The target is bacterial squalene cyclase.

Target sequence: MTDCGSVIDWLLDSDPSIRWQVKRDLLDAQESEWRVERAKVETEGWGARLLSYQDEDGQWAGGSFVPADFEPREWKERGQPWTATCFSLTQLRELGLDPASDRAARTVELIGANSRWDEGGQPYWEGEIEECINGRTVADGAYFGVDVSPIVARLIDER

Starting binder sequence: NKKRINEEEIEKIFDIFSDIFGEIFDDFDGFDDEEKDFFMKQFALQFLIRFFRIFKREADKDDR

Modelled complex:
Amino acid sequence: MTDCGSVIDWLLDSDPSIRWQVKRDLLDAQESEWRVERAKVETEGWGARLLSYQDEDGQWAGGSFVPADFEPREWKERGQPWTATCFSLTQLRELGLDPASDRAARTVELIGANSRWDEGGQPYWEGEIEECINGRTVADGAYFGVDVSPIVARLIDER
Amino acid sequence: NKKRINEEEIEKIFDIFSDIFGEIFDDFDGFDDEEKDFFMKQFALQFLIRFFRIFKREADKDDR
Repeated sequence: MTDCGSVIDWLLDSDPSIRWQVKRDLLDAQESEWRVERAKVETEGWGARLLSYQDEDGQWAGGSFVPADFEPREWKERGQPWTATCFSLTQLRELGLDPASDRAARTVELIGANSRWDEGGQPYWEGEIEECINGRTVADGAYFGVDVSPIVARLIDER
Repeated sequence: NKKRINEEEIEKIFDIFSDIFGEIFDDFDGFDDEEKDFFMKQFALQFLIRFFRIFKREADKDDR
């Protein structure tokens, strides 16, 4: 009997964000083992790289949904600009940035203070007008420990 | 520890993933090799997790 699947070894030879999920969800490892790997998301690999692009005001690319310098004509030549705040925060959640970390707490605080939606200009944690954007915002806020009940109440009222 | 994923099941699920997504990753022209490796592994991981959960659960709940 082979002691390991080559697929599992291939996945483990990767970013911390992949390793902790493999250990938790495919290998059923002890919580302490996969938490050690998840903690590395802030300091190694793609999580660390994404955090390095965060501006001092807590935003990415100067905007909540659309980068500040977004030009549709340049999109075809420069590639995809999935760098704005809401996409970056979702990426951090999906990578597994520890929601209890000081970095996560500071990030959501700064976003609340400084990030505004283009549609309506309201503070980030008060929600956007679009229901799909708000669904993402609720999921991200809940993950990082933000009180999203105002957004949830808004979604319920608009049904 | 009886919750381990069966190796043969993982291999079968991964073969399905490779058949479906193999050519798609060849077309990631905007990404360097490091980015392609990460995204391929991320997609494979999510495919395995979700497909394995569905496979293990199977249709016993649809009997009613």

All structures and binding outcomes here come from prediction, and none has been measured.

## Variant 1

In the binder, asparagine 1 goes to histidine, phenylalanine 14 to tryptophan and leucine 45 to alanine. Predicted binding is essentially unchanged, so the starting sequence remains the working design.

Trp14 keeps the contacts with target Val7 and Trp10, and position 1 stays uninvolved. Ala45 gives up the leucine's packing against target Ile18, Gln21, Val22 and Leu26 and meets Leu11 instead, while binder Ile49 gains target Gln21. The larger ring or the new contacts may offset the loss.

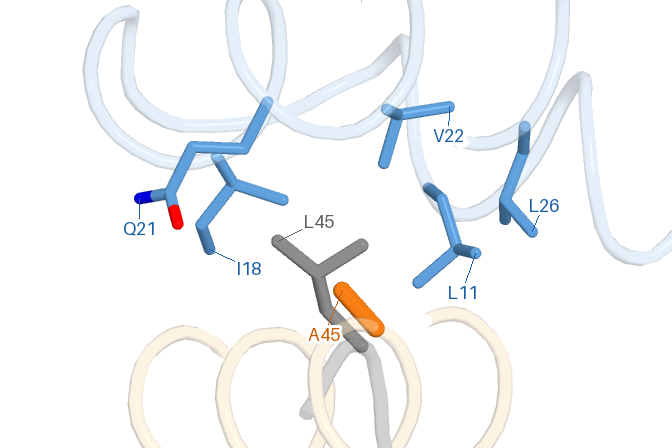
Leucine 45 to alanine near target Leu11, Ile18, Gln21, Val22 and Leu26, with the old side chain gray, the new one orange and target residues blue. The close-ups each come from a single predicted structure, whose polar contacts are dashed; the discussion ignores those that don't recur across predictions.

## Variant 2

Isoleucine 10 to phenylalanine, glutamate 34 to valine and phenylalanine 38 to isoleucine are strongly disfavored by the calculation.

No reliable binding arrangement emerges. In the working design, Ile10 lies against target Val7 and Ile8, Glu34 against Trp46, and Phe38 against Asp15, Ile18, Trp46 and Leu95. A branched isoleucine may fill that largely hydrophobic patch less well than a flat ring.

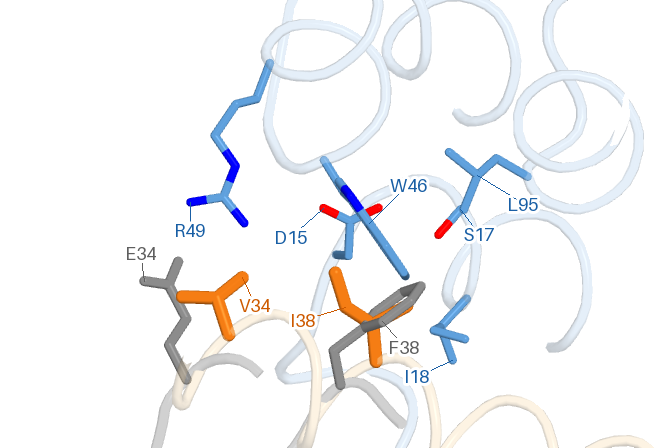
Phenylalanine 38 to isoleucine and glutamate 34 to valine, with target Asp15, Ile18, Trp46 and Leu95.

## Variant 3

With glutamate 7 to lysine, lysine 41 to phenylalanine and leucine 45 to phenylalanine, predicted binding is sharply reduced.

The binder's placement becomes uncertain. Its Glu7 has no lasting target contact, but Lys41 hydrogen-bonds to the backbone of target Trp10 and Asp13, which a phenylalanine side chain cannot do. A ring at 45 may also crowd the leucine's site.

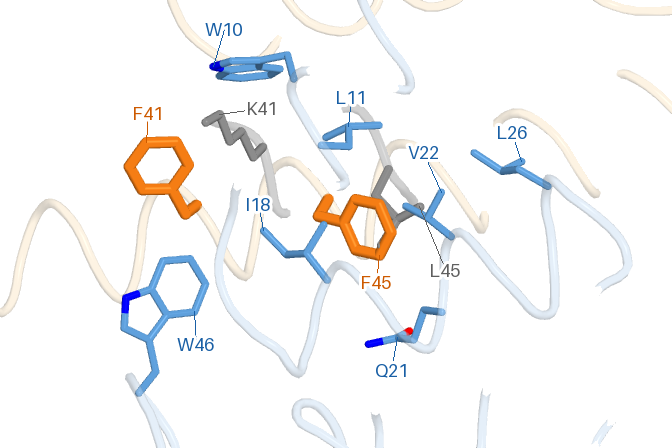
Leucine 45 and lysine 41 to phenylalanine, with target Trp10, Leu11, Ile18, Val22 and Leu26.

## Variant 4

This variant takes isoleucine 5 to leucine, isoleucine 10 to lysine and lysine 41 to glutamine. The calculation heavily disfavors it.

The complex cannot be modelled with confidence. Binder Ile5 normally rests on target Leu26, and Gln41 could still donate hydrogen bonds. Lys10 seems the harshest substitution, bringing a charge to where isoleucine meets the nonpolar target Val7 and Ile8.

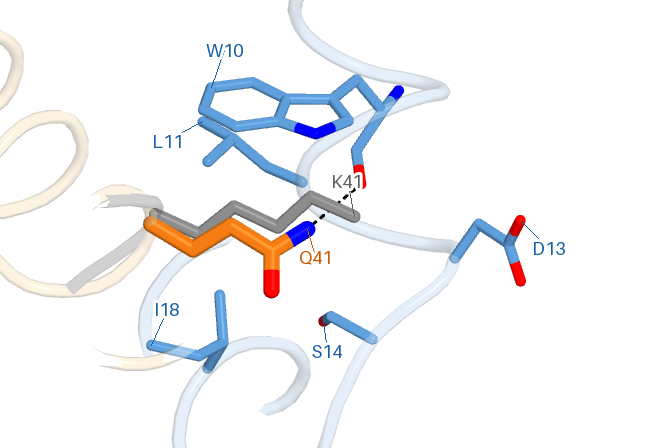
Lysine 41 to glutamine, with target Trp10, Leu11 and Asp13.

## Variant 5

Predicted binding is greatly reduced by isoleucine 10 to methionine, phenylalanine 38 to leucine and alanine 44 to leucine.

All three positions stay hydrophobic, yet no dependable pose is found, which suggests that shape matters. Position 38 loses its ring beside target Trp46, and position 44 adds bulk where only a methyl group meets target Trp10.

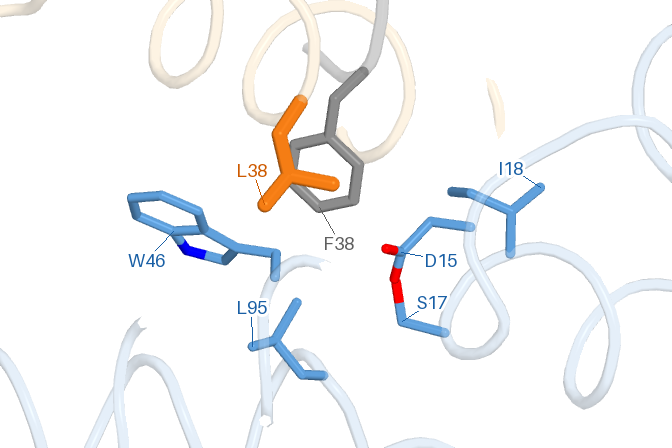
Phenylalanine 38 to leucine, with target Asp15, Ile18, Trp46 and Leu95.

## Variant 6

Isoleucine 10 to phenylalanine, paired with isoleucine 49 to valine, reduces predicted binding.

On the binder's first helix, Phe10 keeps target Val7 but trades Ile8 for Cys4. On the second, Val49 still reaches target Asp25 and Leu26 with one carbon fewer. Either could loosen the fit. Since Phe10 permits a pose here, it probably does not explain variant 2 alone.

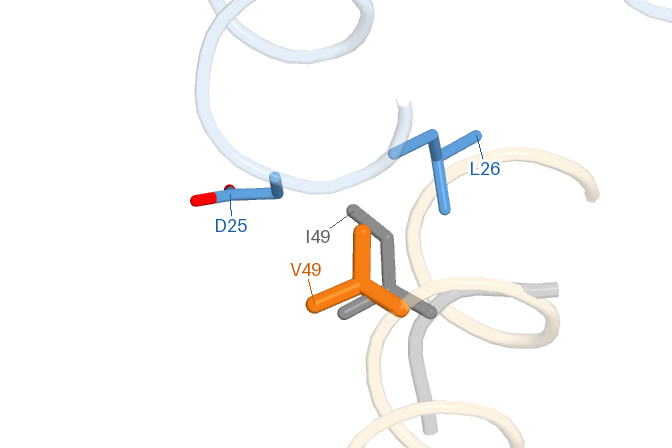
Isoleucine 49 to valine, with target Asp25 and Leu26.

## Variant 7

Lysine 41 goes to glutamine, phenylalanine 52 to glutamine and aspartate 62 to leucine. Predicted binding is improved, and all three substitutions enter the working design.

Gln41 preserves the hydrogen bonds to the backbone of target Trp10 and Asp13 and the packing on Trp10 and Leu11, so these need no positive charge. Gln52 newly grazes target Asp25 and Leu26, Leu62 makes no stable contact, and binder Ile49 loses target Leu26. These small shifts do not clearly explain the gain. They do suggest that variant 4 suffered from its substitutions at 5 or 10.

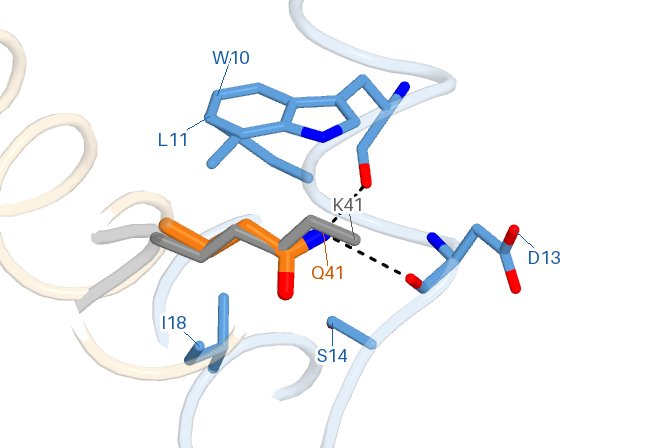
Lysine 41 to glutamine, with target Trp10, Leu11, Asp13 and Ser14.

## Variant 8

The calculation strongly disfavors glutamate 34 to tryptophan, phenylalanine 38 to asparagine and alanine 44 to lysine.

No convincing complex forms. Binder Glu34 only skims target Trp46 and Arg49, so the other sites look more suspect. Asn38 offers a small polar group to target Ile18 and Trp46, and Lys44 puts a long charged chain beside target Trp10.

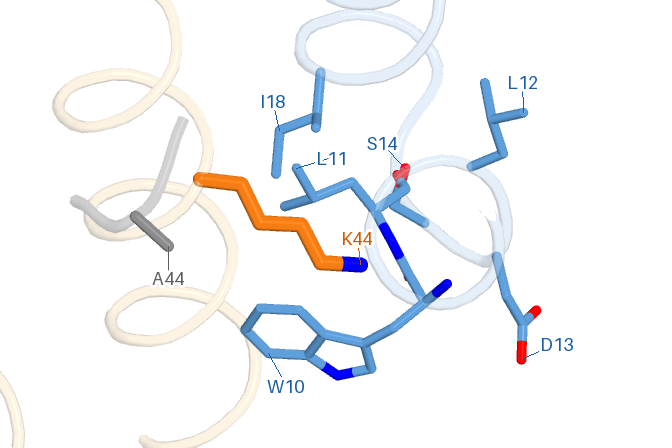
Alanine 44 to lysine, overlaid on the working design's pose, with target Trp10, Leu11 and Asp13.

## Variant 9

Phenylalanine 38 to methionine with leucine 45 to phenylalanine leaves predicted binding far weaker.

The pose is again unresolved. Flexible methionine may be a poor substitute for the ring against target Ile18 and Trp46. Phe45, shared with variant 3, may be too large for the space by target Val22 and Leu26.

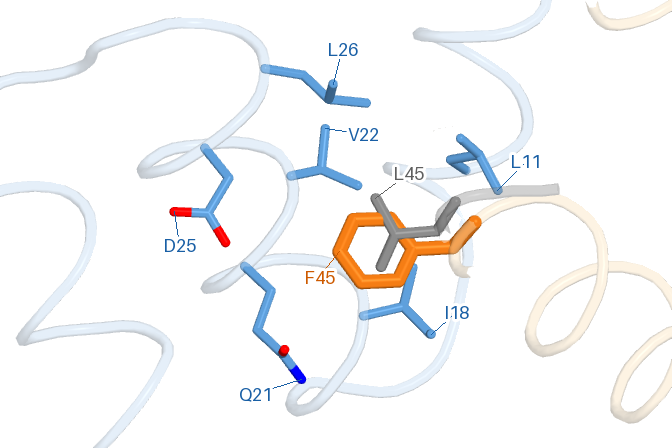
Leucine 45 to phenylalanine, with target Ile18, Gln21, Val22 and Leu26.

## Variant 10

Here phenylalanine 38 becomes histidine and alanine 44 becomes methionine. Predicted binding is reduced.

His38 holds target Ile18 and Trp46 but loses Asp15, and Met44 stays on target Trp10. Binder Glu7, Gln41 and Ile49 gain target Cys4, Ile18 and Leu26, respectively. However, binder Ile10 loses target Ile8, and binder Glu11 loses its packing and backbone hydrogen bond with target Val7. The first helix may have shifted unfavorably.

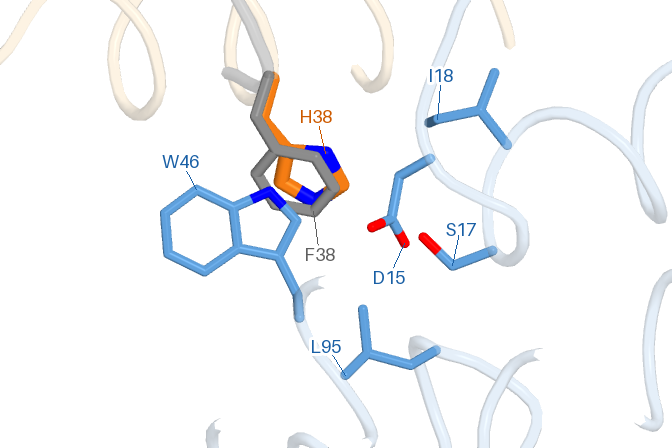
Phenylalanine 38 to histidine, with target Asp15, Ile18 and Trp46.

## Variant 11

Glutamine 41 to arginine and glutamine 46 to glutamate leave predicted binding about level, and neither is kept.

Arg41 maintains the hydrogen bonds to the backbone of target Trp10 and Asp13, while its packing moves from Leu11 to Ser14. Glu46 loses the hydrogen bond to target Gln21 and only brushes it. That bond appears dispensable, unless the arginine compensates.

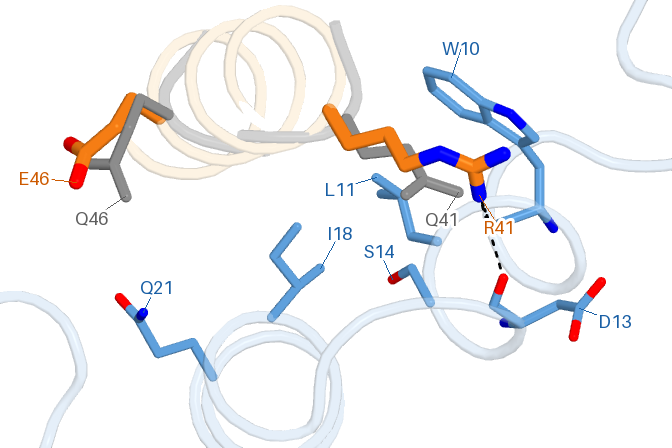
Glutamine 41 to arginine and glutamine 46 to glutamate, with target Trp10, Asp13, Ser14 and Gln21.

## Variant 12

The pairing of glutamate 11 to valine and alanine 44 to valine is disfavored by the calculation.

Val11 cannot make the glutamate's hydrogen bond to the backbone of target Val7, and only lightly meets Ser6 and Val7. Val44 adds target Leu11 to its Trp10 contact, and binder Ile49 regains target Leu26. The extra packing may not repay the lost bond, or the bulk at 44 may itself be costly.

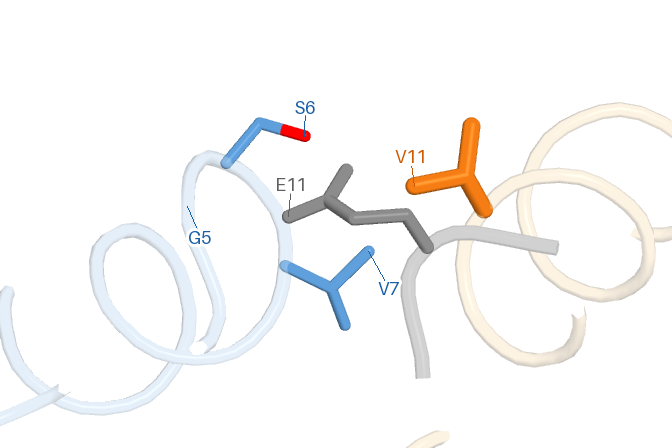
Glutamate 11 to valine, with target Gly5, Ser6 and Val7.

## Variant 13

Glutamate 35 to aspartate, phenylalanine 38 to tyrosine and glutamine 42 to glutamate together lower predicted binding.

Tyr38 retains target Asp15, Ile18 and Trp46, but the shorter Asp35 scarcely reaches Trp46. Glu42, like the glutamine, only grazes target Ile18, now bringing a charge near that nonpolar side chain. Binder Gln46 also loses its hydrogen bond to target Gln21. Several small costs may be adding up.

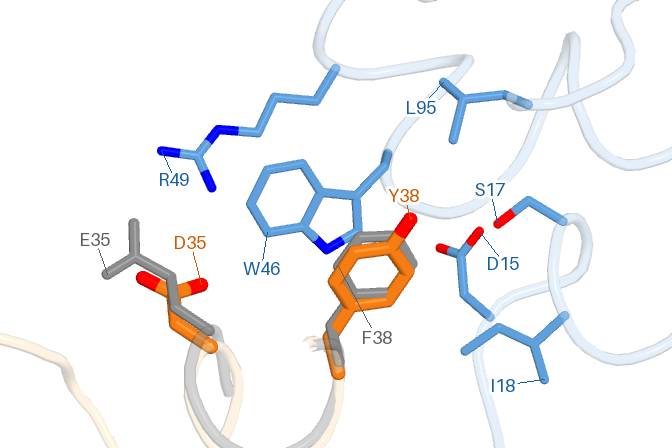
Phenylalanine 38 to tyrosine and glutamate 35 to aspartate, with target Asp15, Ile18 and Trp46.

## Variant 14

Predicted binding drops steeply with phenylalanine 38 to valine and glutamine 41 to leucine.

The binder has no well-defined placement. Valine is probably too short to span target Asp15, Ile18 and Trp46. Leucine lacks the side-chain donor that lysine, glutamine and arginine each offer to the backbone of target Trp10 and Asp13.

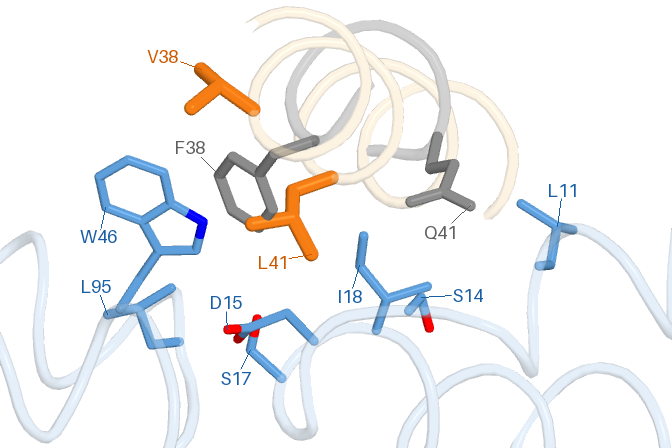
Glutamine 41 to leucine and phenylalanine 38 to valine, overlaid on the working design's pose, with target Leu11, Asp15, Ile18 and Trp46.

## Variant 15

Phenylalanine 14 to proline, leucine 45 to methionine and isoleucine 49 to leucine are markedly disfavored by the calculation.

No trustworthy pose results. The substitutions at 45 and 49, facing the target's Ile18 to Leu26 stretch, are conservative. Proline is the likelier cause, since it removes the ring from target Val7 and Trp10 and can disrupt the binder's first helix.

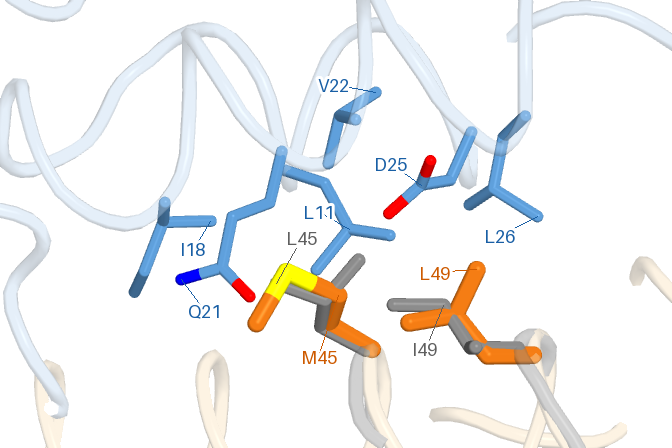
Leucine 45 to methionine and isoleucine 49 to leucine, with target Ile18, Val22, Asp25 and Leu26.

## Variant 16

With phenylalanine 14 to tyrosine, phenylalanine 38 to aspartate and leucine 48 to asparagine, predicted binding is much reduced.

The model cannot place the binder reliably. Tyr14 keeps a ring, but Asp38 would bring a negative charge near target Asp15 and strip hydrophobic cover from Ile18 and Trp46. Asn48 would replace a nonpolar partner of target Leu26 with a polar one.

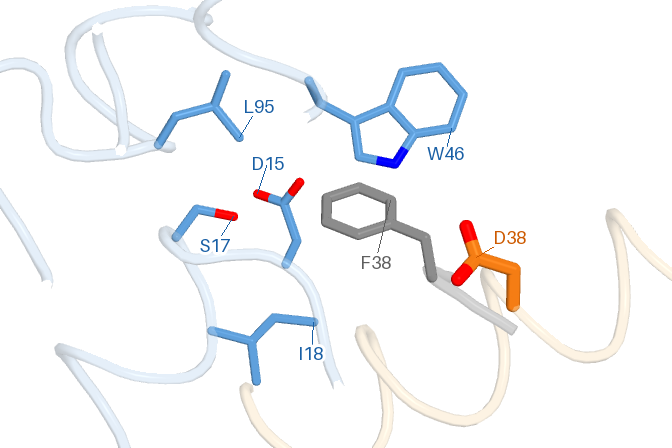
Phenylalanine 38 to aspartate, overlaid on the working design's pose, with target Asp15, Ile18 and Trp46.

## Variant 17

Arginine 4 goes to leucine, phenylalanine 14 to proline and glutamate 35 to aspartate. The calculation weighs heavily against this variant.

Its pose is undetermined. Leu4 cannot form the salt bridge that the binder's loop makes with target Asp28, and Asp35 has less reach toward target Trp46. Pro14, shared with variant 15, may again disturb the helix.

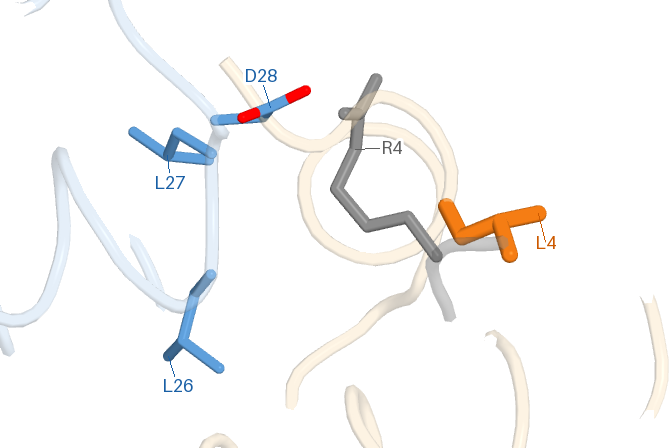
Arginine 4 to leucine, overlaid on the working design's pose, with target Leu26, Leu27 and Asp28.

## Variant 18

Lysine 2 to arginine and glutamine 42 to methionine greatly improve predicted binding, and the working design takes both.

Position 2 has no persistent target contact before or after. Where binder Gln42 only brushed target Ile18, Met42 packs against both Ser17 and Ile18. Its flexible nonpolar chain plausibly extends the hydrophobic patch around binder Phe38, one helical turn away. This is the likelier source of the gain, although it is not tested alone.

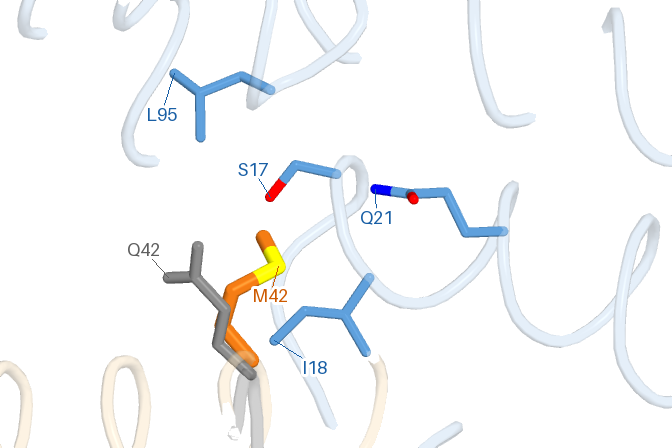
Glutamine 42 to methionine, with target Ser17, Ile18, Gln21 and Leu95.

## Variant 19

After lysine 36 to arginine and phenylalanine 43 to methionine, predicted binding is much the same, and the working design stands.

Both positions lie on the binder's second helix, and neither engages the target steadily in either form, which fits the neutral outcome.

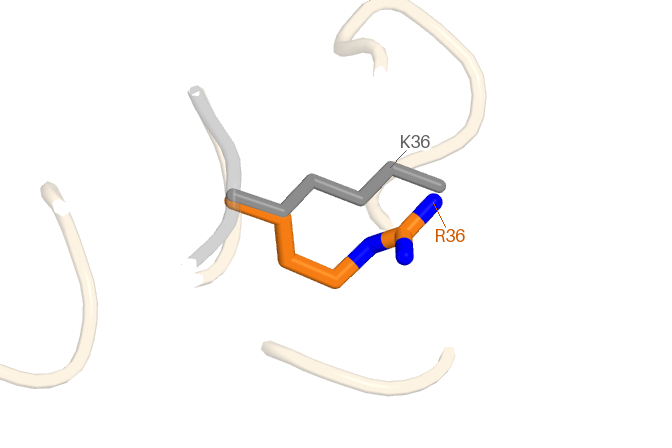
Lysine 36 to arginine, with no target residue near enough to be drawn.

## The resulting design

Variant 18 is the best overall, with a confidently modelled interface and predicted binding far above the start. It carries Arg2, Gln41, Met42, Gln52 and Leu62.

Final binder sequence: NRKRINEEEIEKIFDIFSDIFGEIFDDFDGFDDEEKDFFMQMFALQFLIRFQRIFKREADKLDR

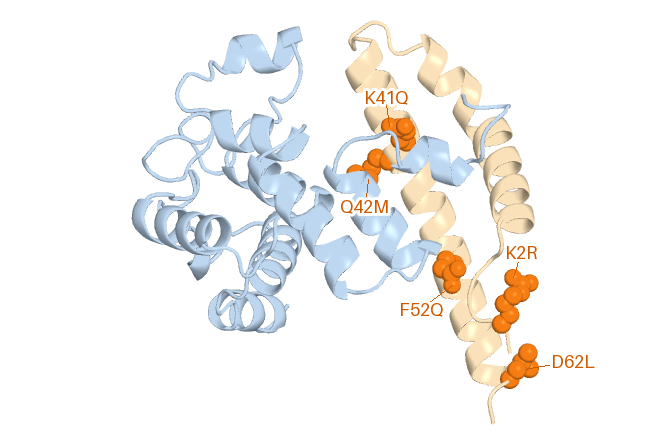
The final complex, with the target pale blue, the binder pale orange and side chains that differ from the start as orange spheres.

## What the target wants

The predictions favor a hydrophobic binder face with a few polar anchors, though every variant combines substitutions, so single-position preferences are inferences.

At binder position 38 they favor phenylalanine, against target Asp15, Ile18, Trp46 and Leu95. Variants with histidine or tyrosine keep a pose with reduced predicted binding, and all those with nonaromatic replacements lose it. Methionine suits 42, over target Ser17 and Ile18. Position 41 calls for a hydrogen-bond donor to the backbone of target Trp10 and Asp13, such as glutamine, arginine or lysine.

Around target Val7, Ile8 and Trp10, the favored binder residues are isoleucine at 10, glutamate at 11, an aromatic ring at 14 and a small alanine at 44. Binder Leu45, Leu48 and Ile49 cover the target's Ile18 to Leu26 stretch, although alanine at 45 is tolerated in one combination. At the edges, binder Arg4 pairs with target Asp28, and binder Glu35 rests on target Trp46.

The predictions argue against proline at 14, nonpolar residues at 41, added bulk at 44, phenylalanine at 45, and lysine at 10 or aspartate at 38, where a charge would meet a hydrophobic patch.